# Mutating a nanobody against an archaeal AsnC/Lrp protein

The target is an archaeal transcription regulator AsnC/Lrp ligand binding domain-containing protein.

Target sequence: MVNAYSLVSTEPGETSKVYKKIGELKGVKSVEAVAGPYDLIARIEVDSLEKLTRTLFANIRGISGVTNTTTLIVIEIK

Starting nanobody, numbered sequentially along the chain: QVQLQESGGGLVQAGGSLRLSCAASGSTSSISYMGWYRQAPGKQRELVAVIFDGVTDYADSVKGRFTISRDNAKNTVYLQMDSLRPEDTAVYYCNAVIFGPPDKNYWGQGTQVTVSS

Every structure and outcome here is computed, and none has been measured in a laboratory.

## G100D

Binder Gly100, in CDR3, only grazes target Thr70. What happens if it becomes aspartate?

Prediction: The modelled interaction gets much weaker. Asp100 also just grazes Thr70, so the contacts do not explain the loss. The loop may need glycine's small size or backbone freedom.

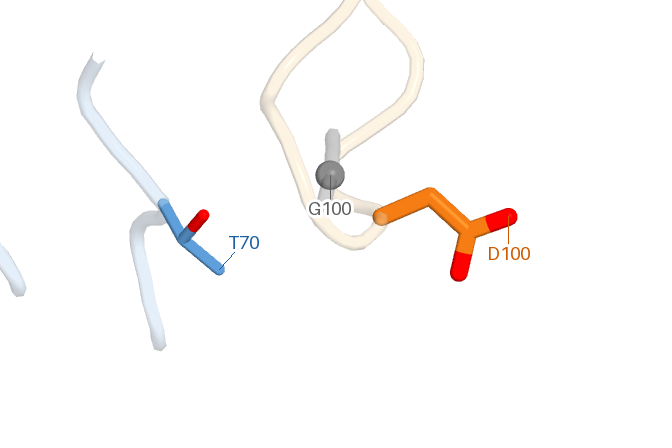
G100D beside target Thr70, with the old residue gray, the new one orange and the target blue. These views use one predicted model apiece and draw its polar contacts as dashes; the description keeps to bonds found in a majority of the models.

## V50D+D103Y+N105S

Binder Val50 rests on target Leu49, and binder Asn105 skims target Phe57 and Arg61. Binder Asp103 hydrogen-bonds to Thr69 and Thr71 on a target strand, also touching Thr70 and Phe57. How does replacing all three fare?

Prediction: Binding is far less likely, by the model, which cannot place the nanobody reliably. Lost hydrogen bonds or a charge beside leucine could be responsible.

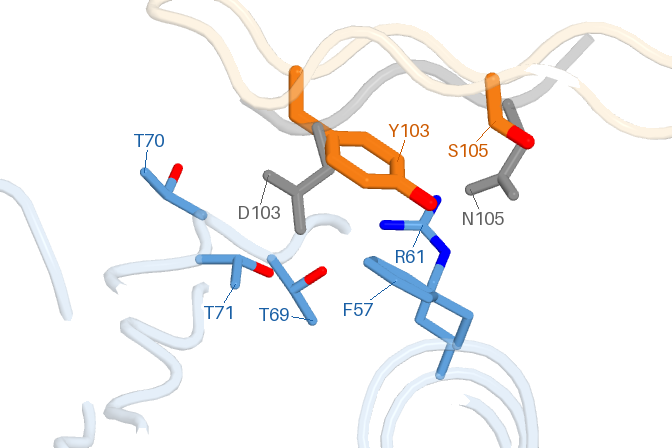
D103Y+N105S overlaid on the parent's pose, near target Phe57, Arg61 and Thr69 to Thr71.

## D57E+D103Y

Binder Asp57, in CDR2, hydrogen-bonds to the backbone of target Leu49 and Glu50. What if it lengthens while the binder's strand contact, Asp103, becomes tyrosine?

Prediction: Predicted affinity is much lower, and no dependable complex emerges. Both hydrogen-bonding sites may be disrupted, though their effects cannot be separated.

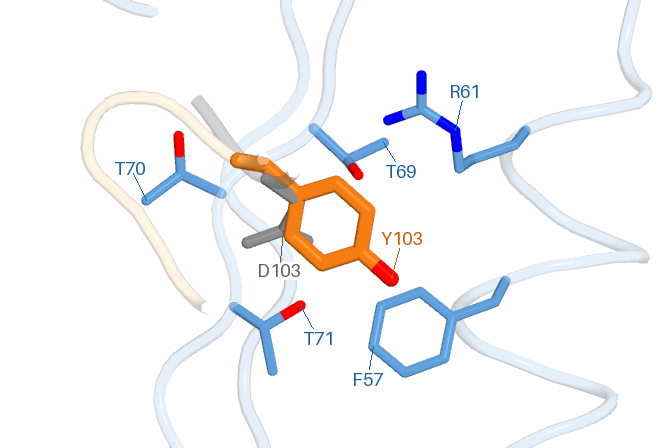
D103Y overlaid on the parent's pose, near target Phe57, Arg61 and Thr69 to Thr71.

## D103Q

Can glutamine take over the hydrogen bonds from binder Asp103 to target Thr69 and Thr71?

Prediction: This mutation alone greatly weakens the modelled interaction, leaving the binding geometry uncertain. The threonine hydroxyls and backbone probably suit a carboxylate with aspartate's short reach.

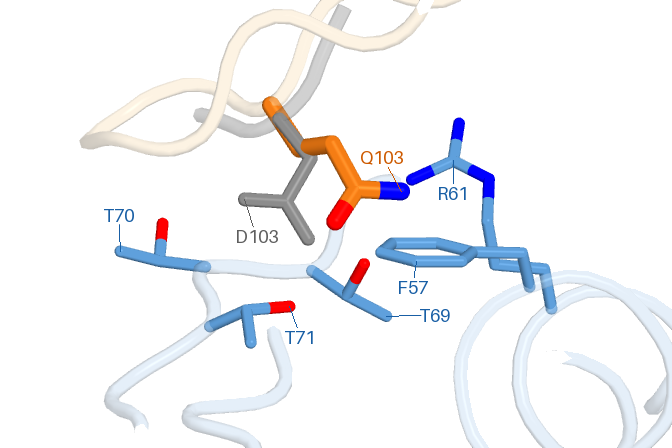
D103Q overlaid on the parent's pose, near target Phe57, Arg61 and Thr69 to Thr71.

## P101E

Binder Pro101 lies against target Thr70. What does glutamate do here?

Prediction: The design is much less likely to bind, by the model, and its placement is unresolved. Proline's rigid ring may help shape CDR3 to meet the strand.

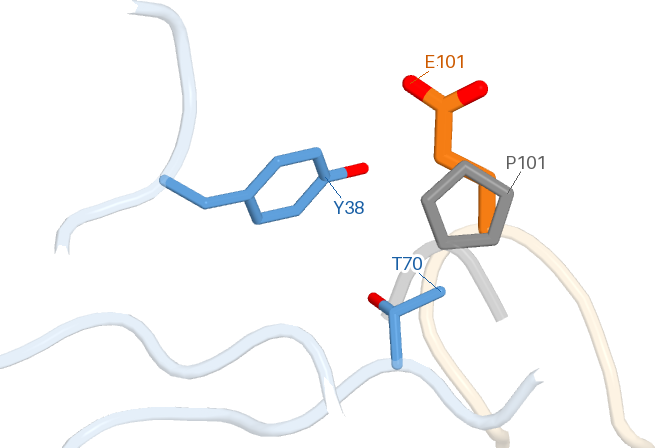
P101E overlaid on the parent's pose, near target Tyr38 and Thr70.

## D57I

Binder Asp57 both packs against and hydrogen-bonds to target Leu49 and Glu50. How does hydrophobic isoleucine compare?

Prediction: Predicted affinity falls sharply, with no trustworthy arrangement of the chains. Aspartate probably satisfies exposed backbone NH groups at the start of the target helix, which isoleucine's side chain cannot do.

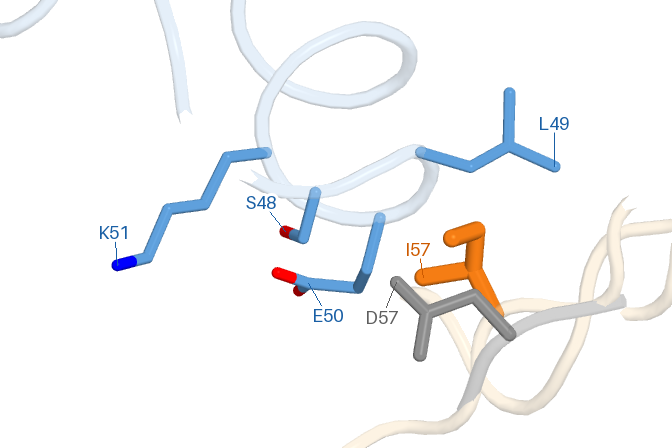
D57I overlaid on the parent's pose, near target Ser48 to Lys51.

## F52H+D57N+N105T

Binder Phe52 and Asp57 meet target Leu49, while binder Asn105 brushes target Phe57 and Arg61. What follows from mutating them together?

Prediction: The modelled interaction is far weaker, and the contacts become uncertain. A more polar ring beside leucine or the loss of aspartate's charge could contribute, but neither is isolated.

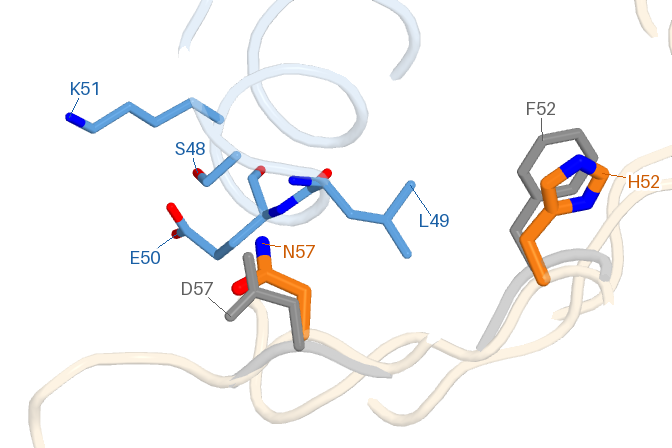
F52H+D57N overlaid on the parent's pose, near target Ser48 to Lys51.

## F99H+D103G

Binder Phe99 covers target Phe57, Thr71 and Ile73, next to the strand contacts of binder Asp103. What do histidine and glycine bring?

Prediction: Computed affinity drops steeply, without a reliable pose. Glycine removes the hydrogen-bonding side chain and histidine is more polar than phenylalanine; either could matter.

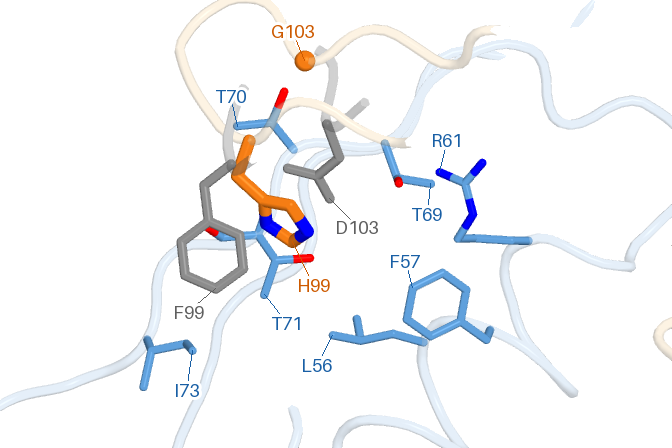
F99H+D103G with target Phe57, Arg61, Thr69 to Thr71 and Ile73.

## A59P+F99G

Binder Ala59 has no lasting target contact. What if it becomes proline while binder Phe99 gives up the ring that meets target Phe57, Thr71 and Ile73?

Prediction: The model finds binding much less likely and settles on no clear complex. Lost hydrophobic packing is a plausible cause, although proline could also distort CDR2.

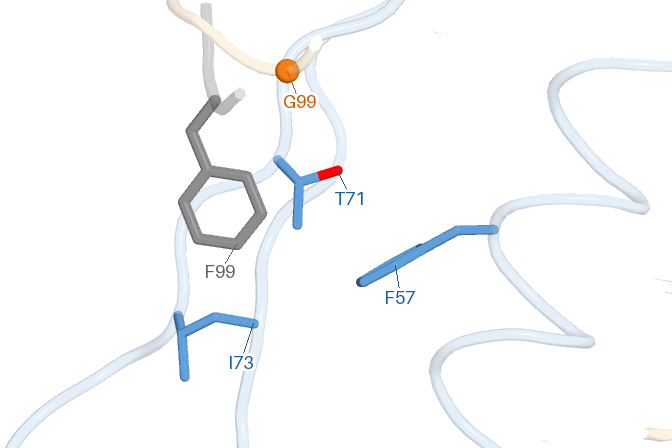
F99G with target Phe57, Thr71 and Ile73.

## V55R+Y58T

In the binder's CDR2, Val55 grazes target Leu49 and Tyr58 grazes target Glu50. How do arginine and threonine fare?

Prediction: Predicted affinity is higher, and this design becomes the parent sequence. Both contacts remain marginal, so they neither explain the gain nor show which mutation supplies it.

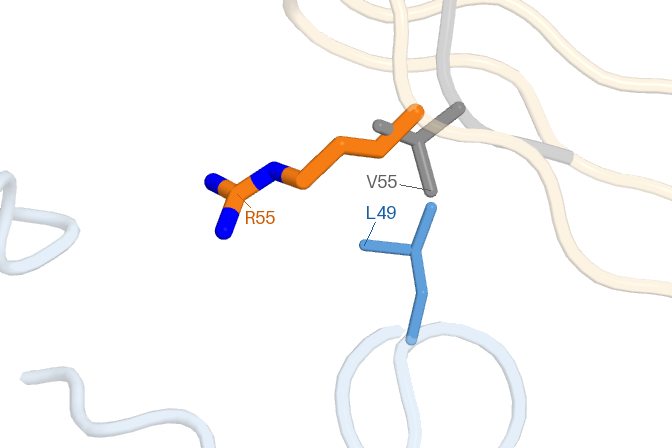
V55R beside target Leu49.

## D57N+P102R

Binder Asp57 holds the backbone of target Leu49 and Glu50, and binder Pro102 sits against target Asn68. What happens when both change?

Prediction: The modelled interaction weakens greatly, and the nanobody's position is unclear. Neutral asparagine may hold the helix less well, or arginine may unsettle the loop.

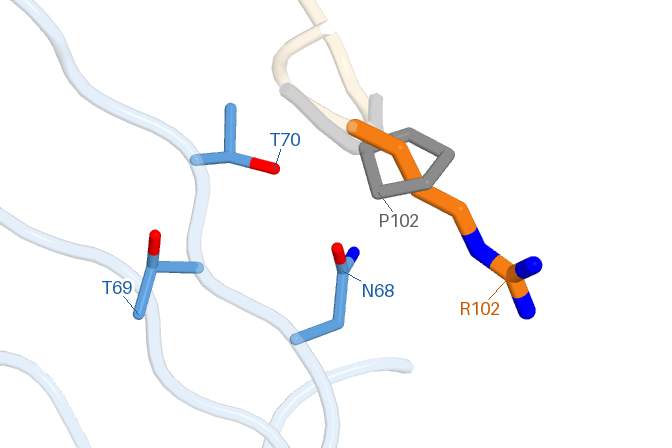
P102R with target Asn68, Thr69 and Thr70.

## N105E

Binder Asn105 lies at the fringe of target Phe57 and Arg61. What does glutamate change?

Prediction: The modelled interaction gets stronger, and N105E joins the parent sequence. Glu105 forms a salt bridge with target Arg61, so complementary charge is the likely reason.

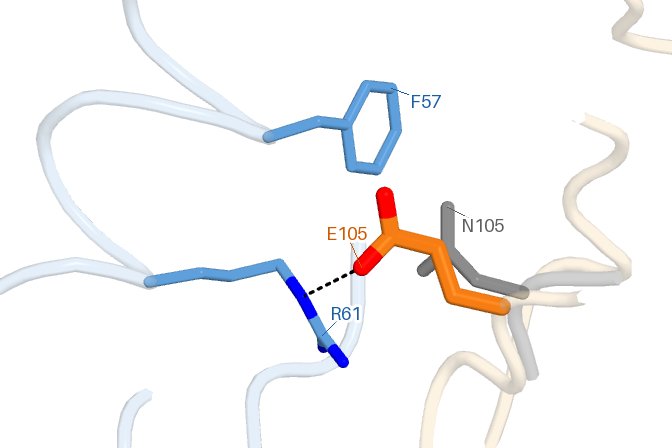
N105E with target Phe57 and Arg61.

## F52W+G100Y

Binder Phe52 now contacts target Leu49 and Ile73, while binder Gly100 hardly reaches target Thr70. What comes of enlarging both?

Prediction: Expected affinity is far lower. Trp52 keeps the same partners and Tyr100 packs against Thr70, so the contacts offer no explanation. As with G100D, losing glycine may strain the loop, though tryptophan could contribute.

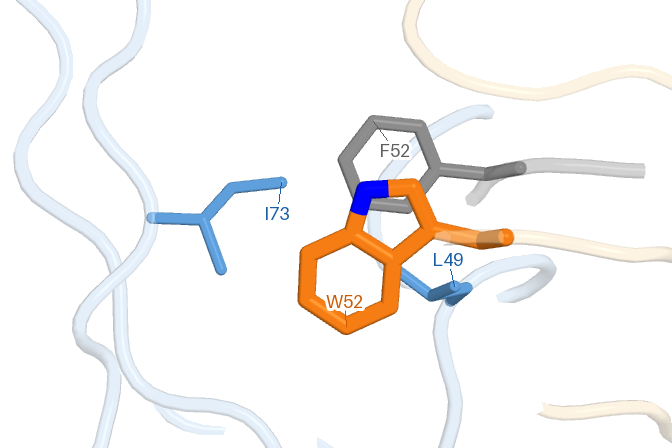
F52W with target Leu49 and Ile73.

## P102M

Binder Pro102 touches target Asn68. How does flexible methionine compare?

Prediction: Binding becomes much less likely, by the model. Met102 still touches Asn68, but binder Pro101 trades its packing against target Thr70 for a backbone hydrogen bond. This suggests that Pro102 helps set the loop's shape.

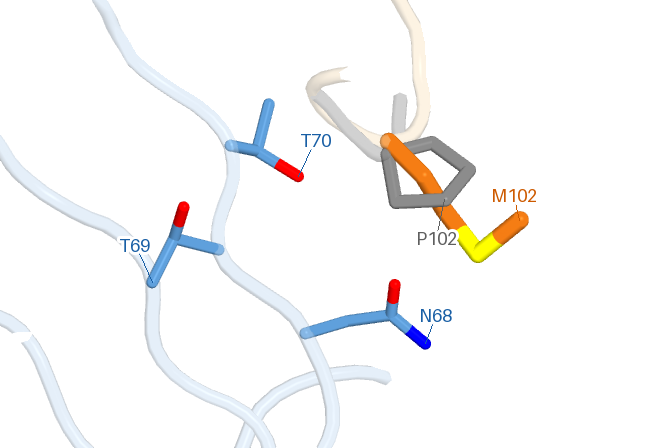
P102M with target Asn68, Thr69 and Thr70.

## F52Y+T58N+V97I

Binder Phe52 meets target Leu49 and Ile73, binder Thr58 skims target Glu50, and binder Val97 rests on target Phe57. What is the effect of these modest substitutions?

Prediction: Predicted affinity rises, and all three enter the parent sequence. Tyr52 keeps Leu49 but loses Ile73, Asn58 stays peripheral, and Ile97 remains on Phe57. Binder Tyr33 and Val50 gain packing against target Leu49 and Thr53, respectively. The overall fit may be closer, but no single mutation can be credited.

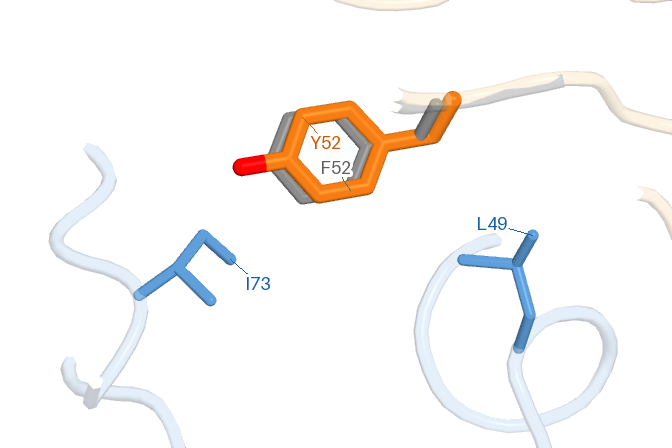
F52Y with target Leu49 and Ile73.

## F99L

Binder Phe99 spans target Phe57, Thr71 and Ile73. What if it shrinks to leucine?

Prediction: The design is more likely to bind, by the model, and F99L is carried forward. Leu99 keeps Phe57 and Thr71 but loses Ile73, while binder Tyr33 stops packing against target Leu49 and Thr53. These losses do not explain the gain; a smaller hydrophobic group may simply fit more comfortably.

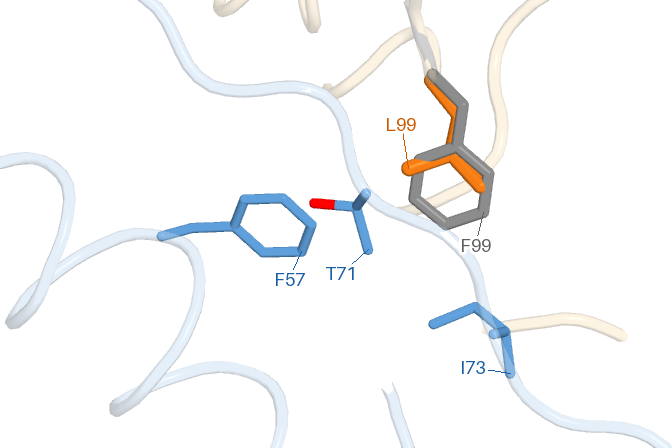
F99L with target Phe57, Thr71 and Ile73.

## D103E

Binder Asp103 hydrogen-bonds to target Thr69 and Thr71, and its backbone pairs with that of Thr69. What does an extra methylene do?

Prediction: The modelled interaction gets much weaker. Glu103 keeps hydrogen bonds to both threonines and gains a salt bridge with target Arg61. However, the backbone pairing and packing against Thr71 disappear, as does the packing of binder Pro101 and Pro102. The longer side chain probably displaces the loop from the strand.

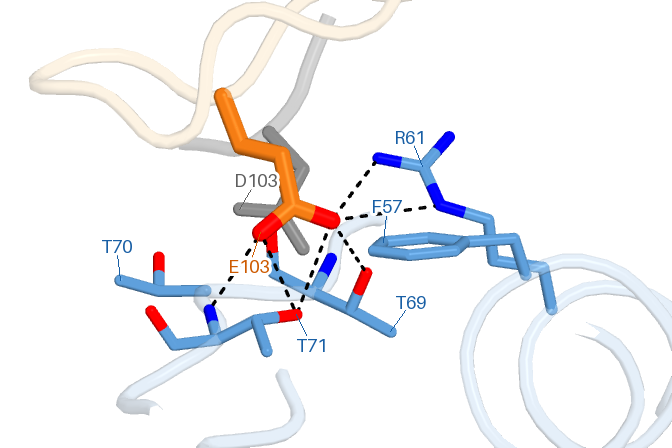
D103E with target Phe57, Arg61 and Thr69 to Thr71.

## P102E

What if binder Pro102, still against target Asn68, becomes glutamate?

Prediction: Predicted affinity is lower, so the parent sequence stays. Glu102 retains the Asn68 contact, while binder Pro101 again swaps packing for a backbone hydrogen bond to target Thr70. Altered loop shape is again plausible, though the contacts do not show why glutamate costs less than methionine.

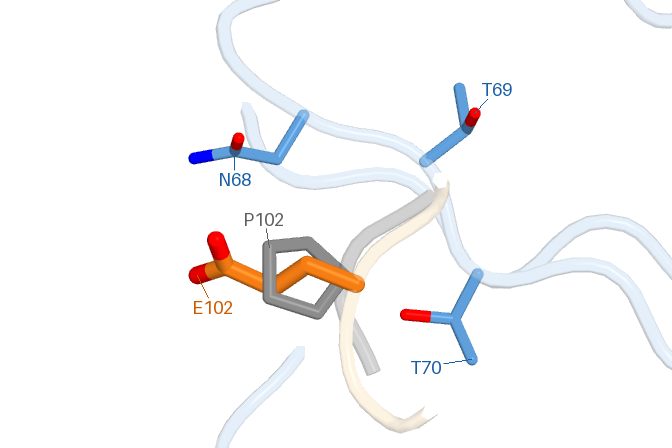
P102E with target Asn68, Thr69 and Thr70.

## F52Y+V55R+Y58N+V97I+F99L+N105E

The best design carries these mutations. Its interface is modelled with confidence, and its predicted affinity is far higher than that of the starting nanobody.

Final sequence: QVQLQESGGGLVQAGGSLRLSCAASGSTSSISYMGWYRQAPGKQRELVAVIYDGRTDNADSVKGRFTISRDNAKNTVYLQMDSLRPEDTAVYYCNAIILGPPDKEYWGQGTQVTVSS

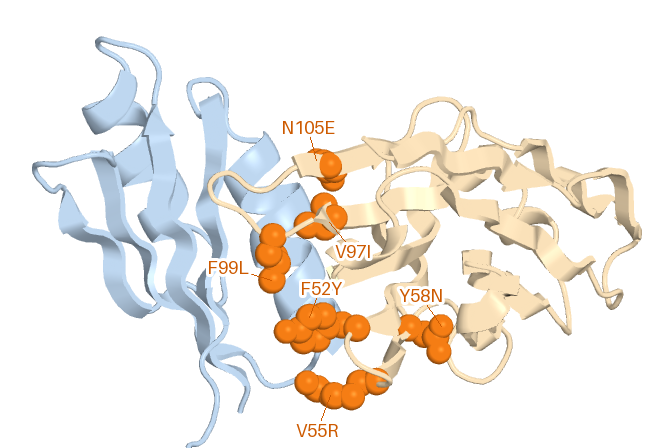
The final complex, with the target pale blue, the binder pale orange and the mutated side chains as orange spheres.

## What this target wants from a binder

The predictions favor aspartate at binder positions 57 and 103, the first holding the helix backbone at target Leu49 and Glu50, the second holding the strand at target Thr69 and Thr71. Glutamate at binder position 105 complements target Arg61.

They also favor moderately sized nonpolar surfaces: binder Val50 and Tyr52 on target Leu49, binder Leu47 along the same helix, and binder Tyr33, Ile97 and Leu99 on target Phe57. Of these, only Leu99 is tested alone.

By the model, it is best to avoid replacing either aspartate, even with glutamate at 103, or altering the binder's Gly100, Pro101 and Pro102. Histidine or glycine at binder position 99 also looks risky, though both appear only in combinations. A new contact seems worth little if it disturbs how CDR3 lies along the target strand.